The target is coenzyme PQQ synthesis protein D (PqqD) from Frankiaceae: MIQVRAGVLAADLGEEIVLLHPDDGAYFSLNETGTQLWRLLCAGPVAENTLIGAVADQLAAGWMVERRTAESDARALLAELAECGLVTGAEP

The starting binder is a nanobody: QVQLQESGGGLVQPGGSLRLSCAASGSISGIDYMGWYRQPPGKQREWVATIFSNGNIAYADSVKGRFAISRDNAKNTVYLQMNDLKPEDTAVYYCNAYEDYETSWGQGTQVTVSS

Predicted complex (target, then binder):
Amino acid sequence: MIQVRAGVLAADLGEEIVLLHPDDGAYFSLNETGTQLWRLLCAGPVAENTLIGAVADQLAAGWMVERRTAESDARALLAELAECGLVTGAEP
Amino acid sequence: QVQLQESGGGLVQPGGSLRLSCAASGSISGIDYMGWYRQPPGKQREWVATIFSNGNIAYADSVKGRFAISRDNAKNTVYLQMNDLKPEDTAVYYCNAYEDYETSWGQGTQVTVSS
């Protein structure tokens, strides 16, 4: 189950979300893919494949991109968030 | 895969309310999430709300506080309660479902908010 790391702060600026890591104060600006992924995660813990599917559906519905490409983008971003310590339950 | 049918669309005045239904042709017990999208006239389809199998819910910012998604597992149906409707909510509303790495879509129901 993927979930938001405890203590991460988020500022929703409309067109983007900025995250603040609680331990070191580092901030991260989310692109559209990351914004969609983060909004779904804020609803609570979710299985990795389910999260990727939901983000892919949202991106493919609003854009002229293949769903497969949207899945790849979502997976790459999730890996980055995990590596930065912003989410838990995914491979770092 | 599951077949989905939306209903409950119609013409409503600004500030009014409407409840959409999305009936599944079979059991929704294996469905990972269901949700609502909408396509305003001349615009791209946009996400509205998602309900996950564990009951977690997410909303688009534009509808948060005004719309409520819910699920009735006994009836294999997902609902979208739309309150405080505005002209910009005018769209064809689509239900979707994700199961076994596949997404199914309904055919849509028209919602028109106009005086």

The site centers on a target helix bearing Thr50, Gly53, Ala54, Asp57 and Gln58, beside Leu40 and the stretch from Ala43 to Val46. Nanobody numbering is sequential, not an antibody scheme. Every structure and binding effect here is computed, not measured. Each candidate is made from, and compared with, the best design so far, called the reference.

## Position 52

Is p.Phe52Pro predicted to help or harm binding? It harms it greatly. The binder's Phe52, in CDR2, rests against the target's Leu40, Val46, Thr50 and Ala54. With proline, no reliable complex emerges, probably because its small ring cannot cover this largely nonpolar patch.

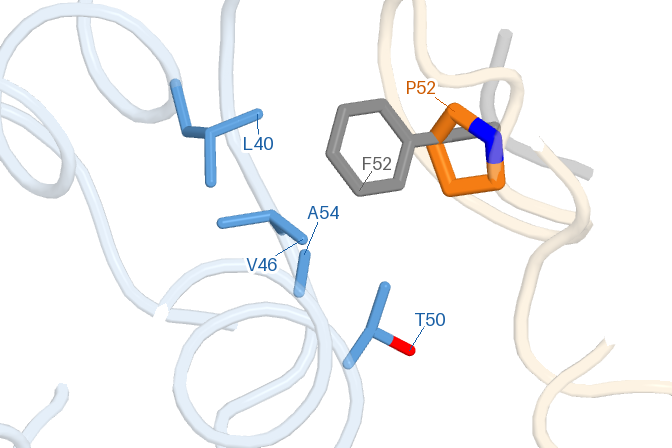
The p.Phe52Pro mutation (old side chain gray, new orange) beside target Leu40, Val46, Thr50 and Ala54 (blue). Only one of the repeated predictions is pictured each time, with dashes for its possible hydrogen bonds; some don't hold up in repeat predictions, and the text doesn't count them.

## Positions 33 and 101

Is p.Tyr33His+p.Tyr101Phe a poorer predicted binder than the reference? Yes, far poorer, with no dependable pose. The binder's Tyr33, in CDR1, hydrogen-bonds to the target's Asp57 and the backbone of Gly53 and Ala54, while its Tyr101, in CDR3, bonds to target Asn49. Both hydroxyls go together, so neither mutation can be singled out.

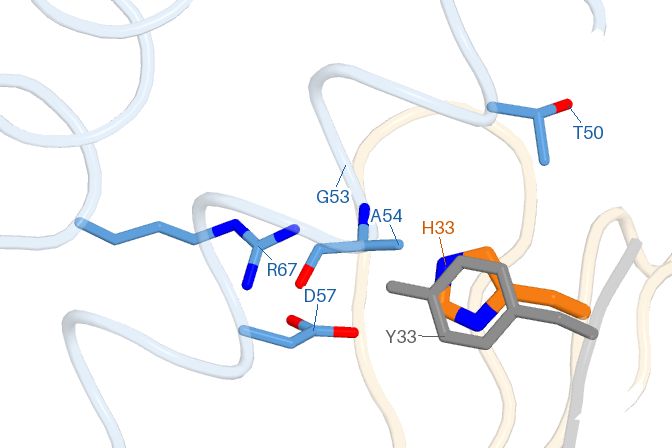
The p.Tyr33His mutation near target Gly53, Ala54 and Asp57.

## Position 33

How does predicted affinity change with p.Tyr33Thr? It falls sharply, and the binder's placement becomes uncertain. Threonine keeps a hydroxyl, but is probably too short to reproduce tyrosine's hydrogen bonds or its packing against target Thr50, Gly53 and Ala54.

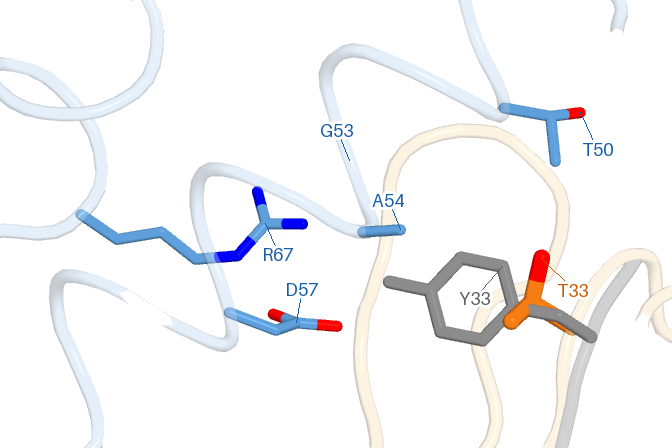
The p.Tyr33Thr mutation near target Thr50, Gly53, Ala54 and Asp57.

## Position 98

Does p.Tyr98Arg help or harm modelled binding? Neither, really. The binder's Tyr98, in CDR3, lies against target Gly53. Arginine gives up that contact and puts its positive charge near the target's Arg67, which loses its hydrogen bond to binder Thr103. These apparent costs make little overall difference.

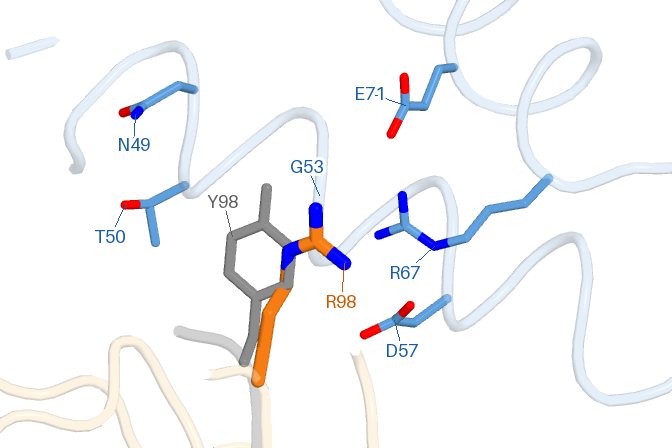
The p.Tyr98Arg mutation near target Gly53, Asp57 and Arg67.

## Positions 33 and 52

Is p.Tyr33Ile+p.Phe52Thr expected to bind more poorly than the reference? Yes, much more poorly, with no credible docking. Two binder rings that share target Thr50 and Ala54 give way to short, branched side chains. Either loss might suffice.

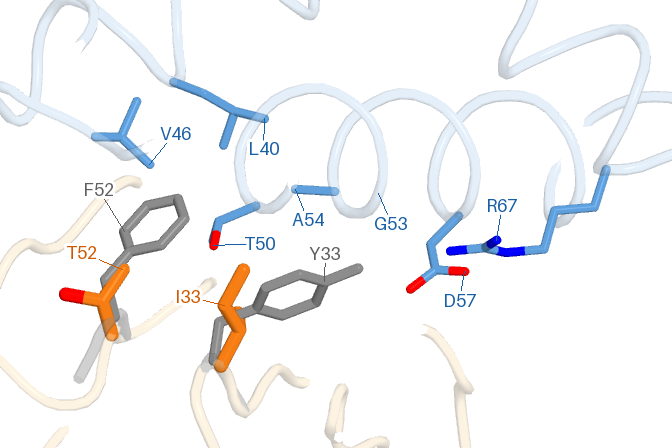
The p.Tyr33Ile+p.Phe52Thr variant laid onto the reference's pose, near target Leu40, Thr50, Ala54 and Asp57.

## Position 101

What happens to predicted affinity with p.Tyr101Lys? It holds steady. The binder's tyrosine packs against and hydrogen-bonds to target Asn49, whereas lysine only grazes it. That contact seems dispensable.

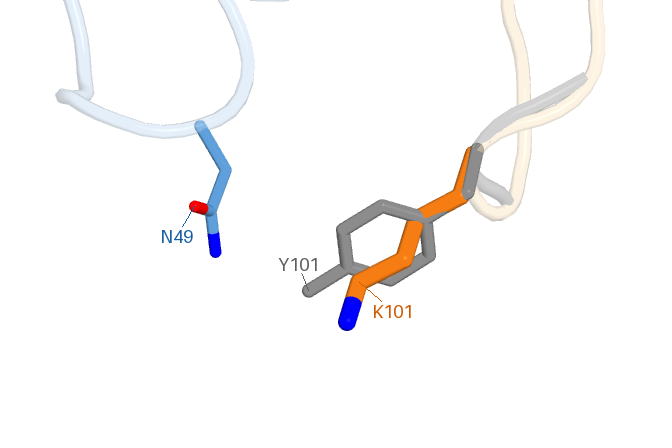
The p.Tyr101Lys mutation beside target Asn49.

## Positions 98 and 101

Is p.Tyr98Arg+p.Tyr101Gly predicted to help or harm binding? It helps, and this candidate becomes the reference. The binder's Arg98 now leans on target Gly53, still near Arg67. Binder Gly101 has no lasting target contact, and binder Thr103 loses its bond to Arg67.

Since arginine alone is neutral, the gain appears to need glycine, by itself or in combination. The contacts do not explain it, though glycine may let CDR3 bend more comfortably.

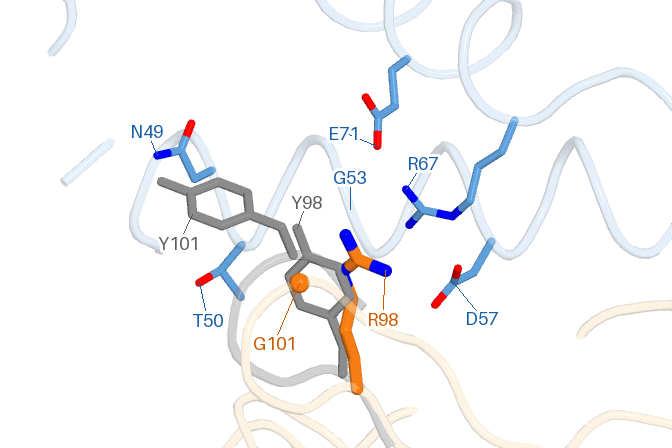
The p.Tyr98Arg+p.Tyr101Gly mutations near target Asn49, Gly53 and Arg67.

## Position 56

Is p.Asn56Trp a poorer predicted binder than the reference? Yes, by a wide margin. The binder's Asn56, in CDR2, touches target Ala43 and hydrogen-bonds to the backbone of Pro45. Tryptophan spreads across Ala43, Gly44 and Pro45 but loses the bond. Binder Asn54 picks one up to Pro45, yet broader contact evidently does not replace asparagine's fit.

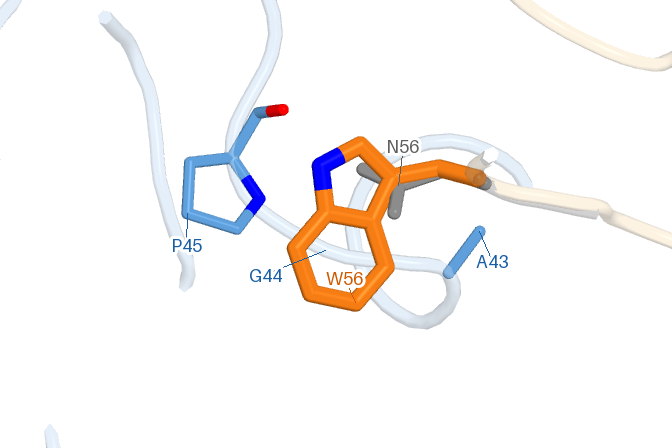
The p.Asn56Trp mutation beside target Ala43, Gly44 and Pro45.

## Position 56 again

How does predicted affinity respond to p.Asn56Gln? It falls. Glutamine keeps the bond to the target's Pro45 backbone and packs against Ala43 and Gly44, but binder Ala58 loses contact with target Leu40. The extra methylene may push CDR2 slightly out of place.

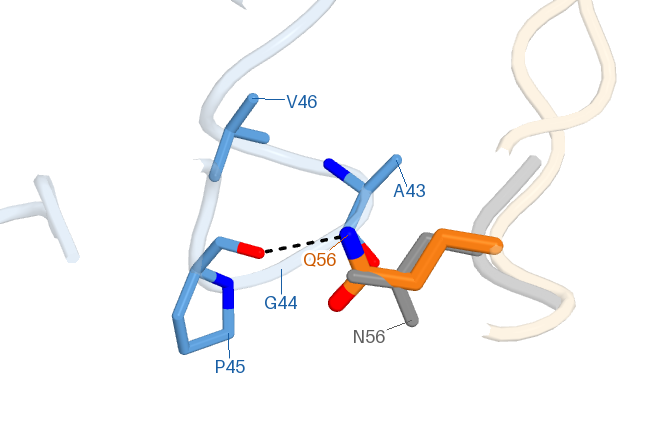
The p.Asn56Gln mutation beside target Ala43, Gly44 and Pro45.

## Position 58

Does p.Ala58Met help or harm computed binding? Neither, to speak of. The binder's Ala58, in CDR2, touches target Leu40, and methionine reaches Arg39 too. Binder Trp47 gains target Gln36, but binder Phe52 loses target Val46, and target Gln58 trades a hydrogen bond with binder Tyr37 for one with binder Thr50. The changes seem to cancel, and alanine stays.

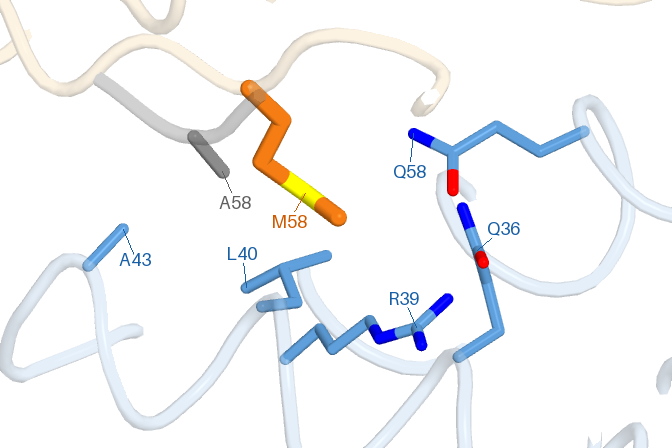
The p.Ala58Met mutation near target Arg39 and Leu40.

## Position 54

Is p.Asn54Leu expected to bind more poorly than the reference? No, it is predicted to bind better, and is carried forward. In the reference, the binder's Asn54 in CDR2 only brushes target Pro45. Leucine brushes both Pro45 and Met1, and binder Asn56 gains contact with target Gly44. A nonpolar side chain may suit this edge, though such light contacts are thin evidence.

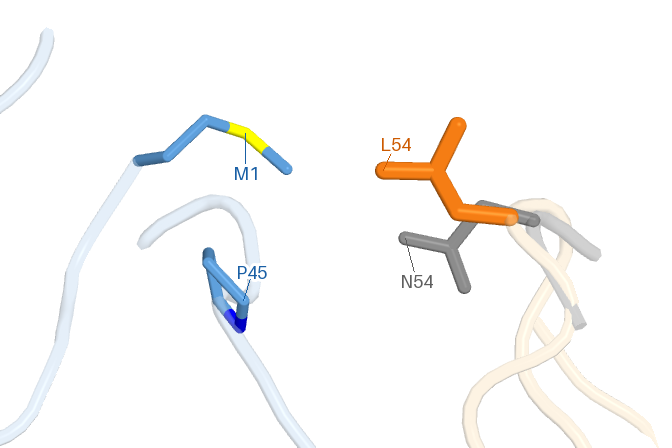
The p.Asn54Leu mutation near target Met1 and Pro45.

## Back to position 56

What does p.Asn56Arg do to predicted affinity? It drops steeply, leaving no trustworthy pose. The binder's asparagine fits against target Ala43 and Gly44 while bonding to the Pro45 backbone. Long, charged arginine is probably hard to accommodate so close to the target's main chain.

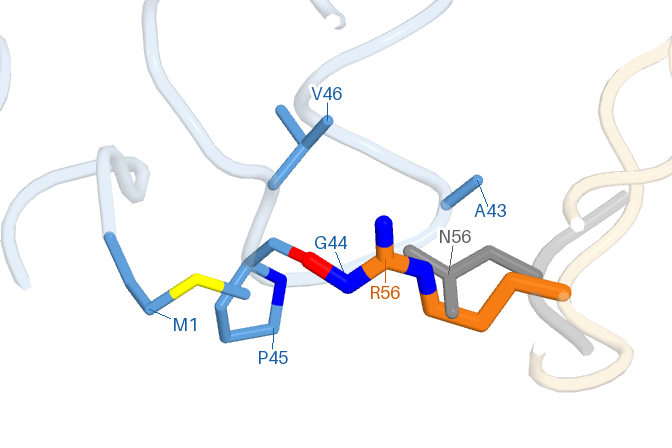
The p.Asn56Arg mutation near target Ala43, Gly44 and Pro45.

## Position 103

Is p.Thr103Leu predicted to help or harm binding? It helps, giving a new reference. The binder's Thr103, in CDR3, hydrogen-bonds to target Asp57, whereas leucine simply packs against it. Binder Arg98 leaves target Gly53 and forms a salt bridge with Asp57, suggesting that removing the hydroxyl frees the carboxylate for a charged partner.

Elsewhere, binder Trp47 reaches target Gln36 and binder Thr50 bonds to target Gln58, while binder Tyr37 loses contact with Asp57.

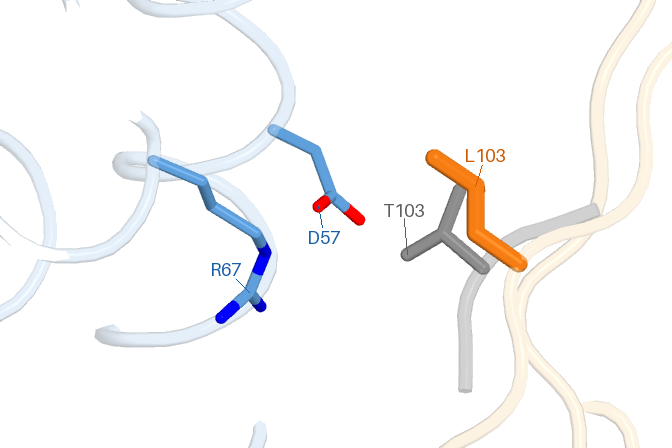
The p.Thr103Leu mutation beside target Asp57 and Arg67.

## Positions 98 and 103

Is p.Arg98Tyr+p.Leu103Thr a poorer predicted binder than the reference? Yes, it is poorer. The restored binder residues return to target Gly53 and Asp57, respectively, but the salt bridge disappears. Binder Tyr37 regains contacts, while binder Tyr33, Arg45 and Trp47 each lose one. This fits a useful role for the salt bridge without isolating it.

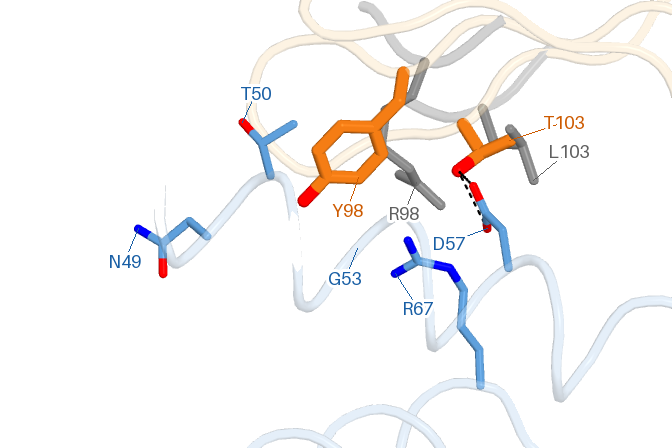
The p.Arg98Tyr+p.Leu103Thr mutations near target Gly53, Asp57 and Arg67.

## Back to position 33

How does p.Tyr33Trp alter predicted affinity? It falls heavily, and no convincing complex forms. Tryptophan is aromatic, but bulkier and without the hydroxyl. The binder apparently needs tyrosine's particular shape and hydrogen bonding against target Gly53, Ala54 and Asp57.

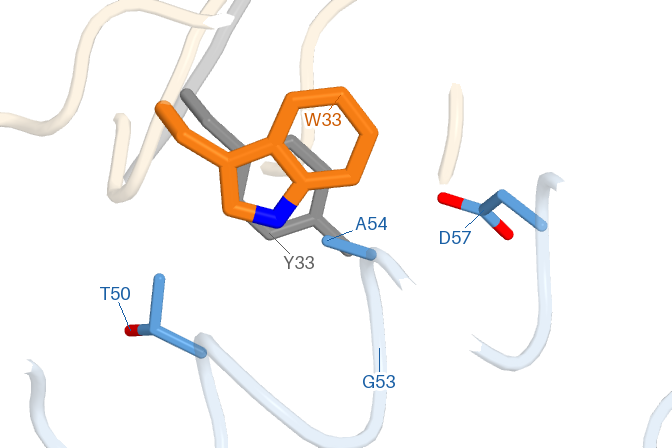
The p.Tyr33Trp mutation near target Thr50, Gly53, Ala54 and Asp57.

## Position 32

Does p.Asp32Gly help or harm modelled binding? It harms it badly. The binder's Asp32, in CDR1, only skims target Thr50, and glycine makes no persistent contact. So small a change in contacts cannot explain the result; perhaps glycine loosens the loop that positions binder Tyr33.

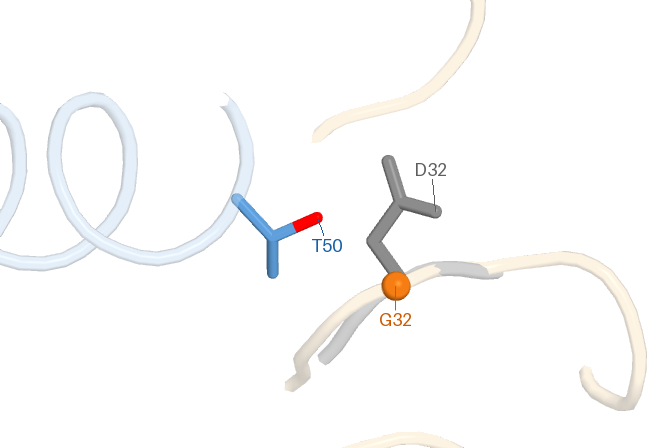
The p.Asp32Gly mutation near target Thr50.

## Position 56 with Leu54 and Leu103

Is p.Asn56Trp expected to bind more poorly than the present reference? Yes, more poorly. The binder's Asn56 now hydrogen-bonds to the backbones of both target Gly44 and Pro45. Tryptophan keeps the Pro45 bond and adds packing there, but loses the Gly44 bond. Like glutamine and arginine, it may simply be too large.

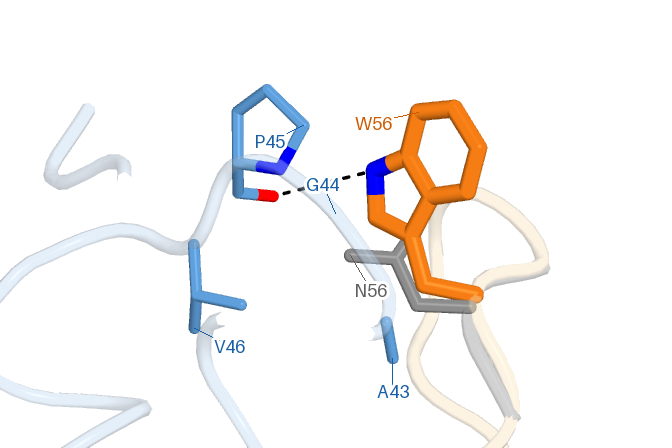
The p.Asn56Trp mutation near target Ala43, Gly44, Pro45 and Val46.

## Back to position 52

What happens to predicted affinity with p.Phe52Tyr? It falls sharply, with no reliable pose. The only addition to the binder is a hydroxyl, which probably finds neither room nor a hydrogen-bond partner among target Leu40, Val46, Thr50 and Ala54.

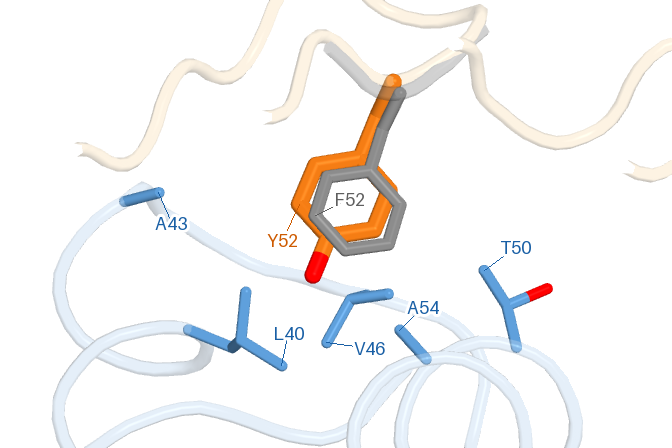
The p.Phe52Tyr mutation near target Leu40, Val46, Thr50 and Ala54.

## The best design and what the target favors

The best design carries p.Asn54Leu+p.Tyr98Arg+p.Tyr101Gly+p.Thr103Leu. It is predicted to bind far better than the starting nanobody, with a confidently modelled interface.

Its sequence is: QVQLQESGGGLVQPGGSLRLSCAASGSISGIDYMGWYRQPPGKQREWVATIFSLGNIAYADSVKGRFAISRDNAKNTVYLQMNDLKPEDTAVYYCNAREDGELSWGQGTQVTVSS

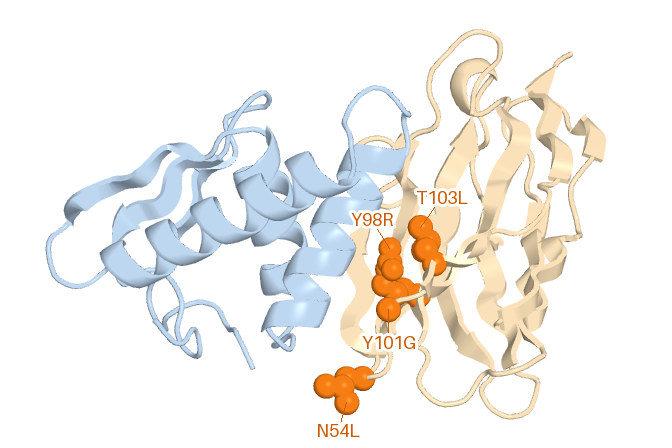
The final complex, with the target pale blue, the binder pale orange and side chains that differ from the start as orange spheres.

The predictions favor keeping three binder residues: Tyr33, packing and hydrogen-bonding along the target's Thr50 to Asp57 stretch; Phe52, a nonpolar ring against target Leu40 and Val46; and Asn56, a compact amide for the backbone of target Gly44 and Pro45. Binder Asp32 also appears important despite its slight contact. The binder's framework residues Tyr37, Gln44, Arg45, Trp47 and Asp61 extend the interface, but no candidate tests them.

Around this core, the predictions favor binder Arg98 and Leu103 together at target Asp57, a flexible glycine at 101 and a nonpolar leucine at 54, while position 58 accepts alanine or methionine. They disfavor resizing Tyr33, shrinking Phe52 or giving it a hydroxyl, enlarging Asn56, and replacing Asp32 with glycine.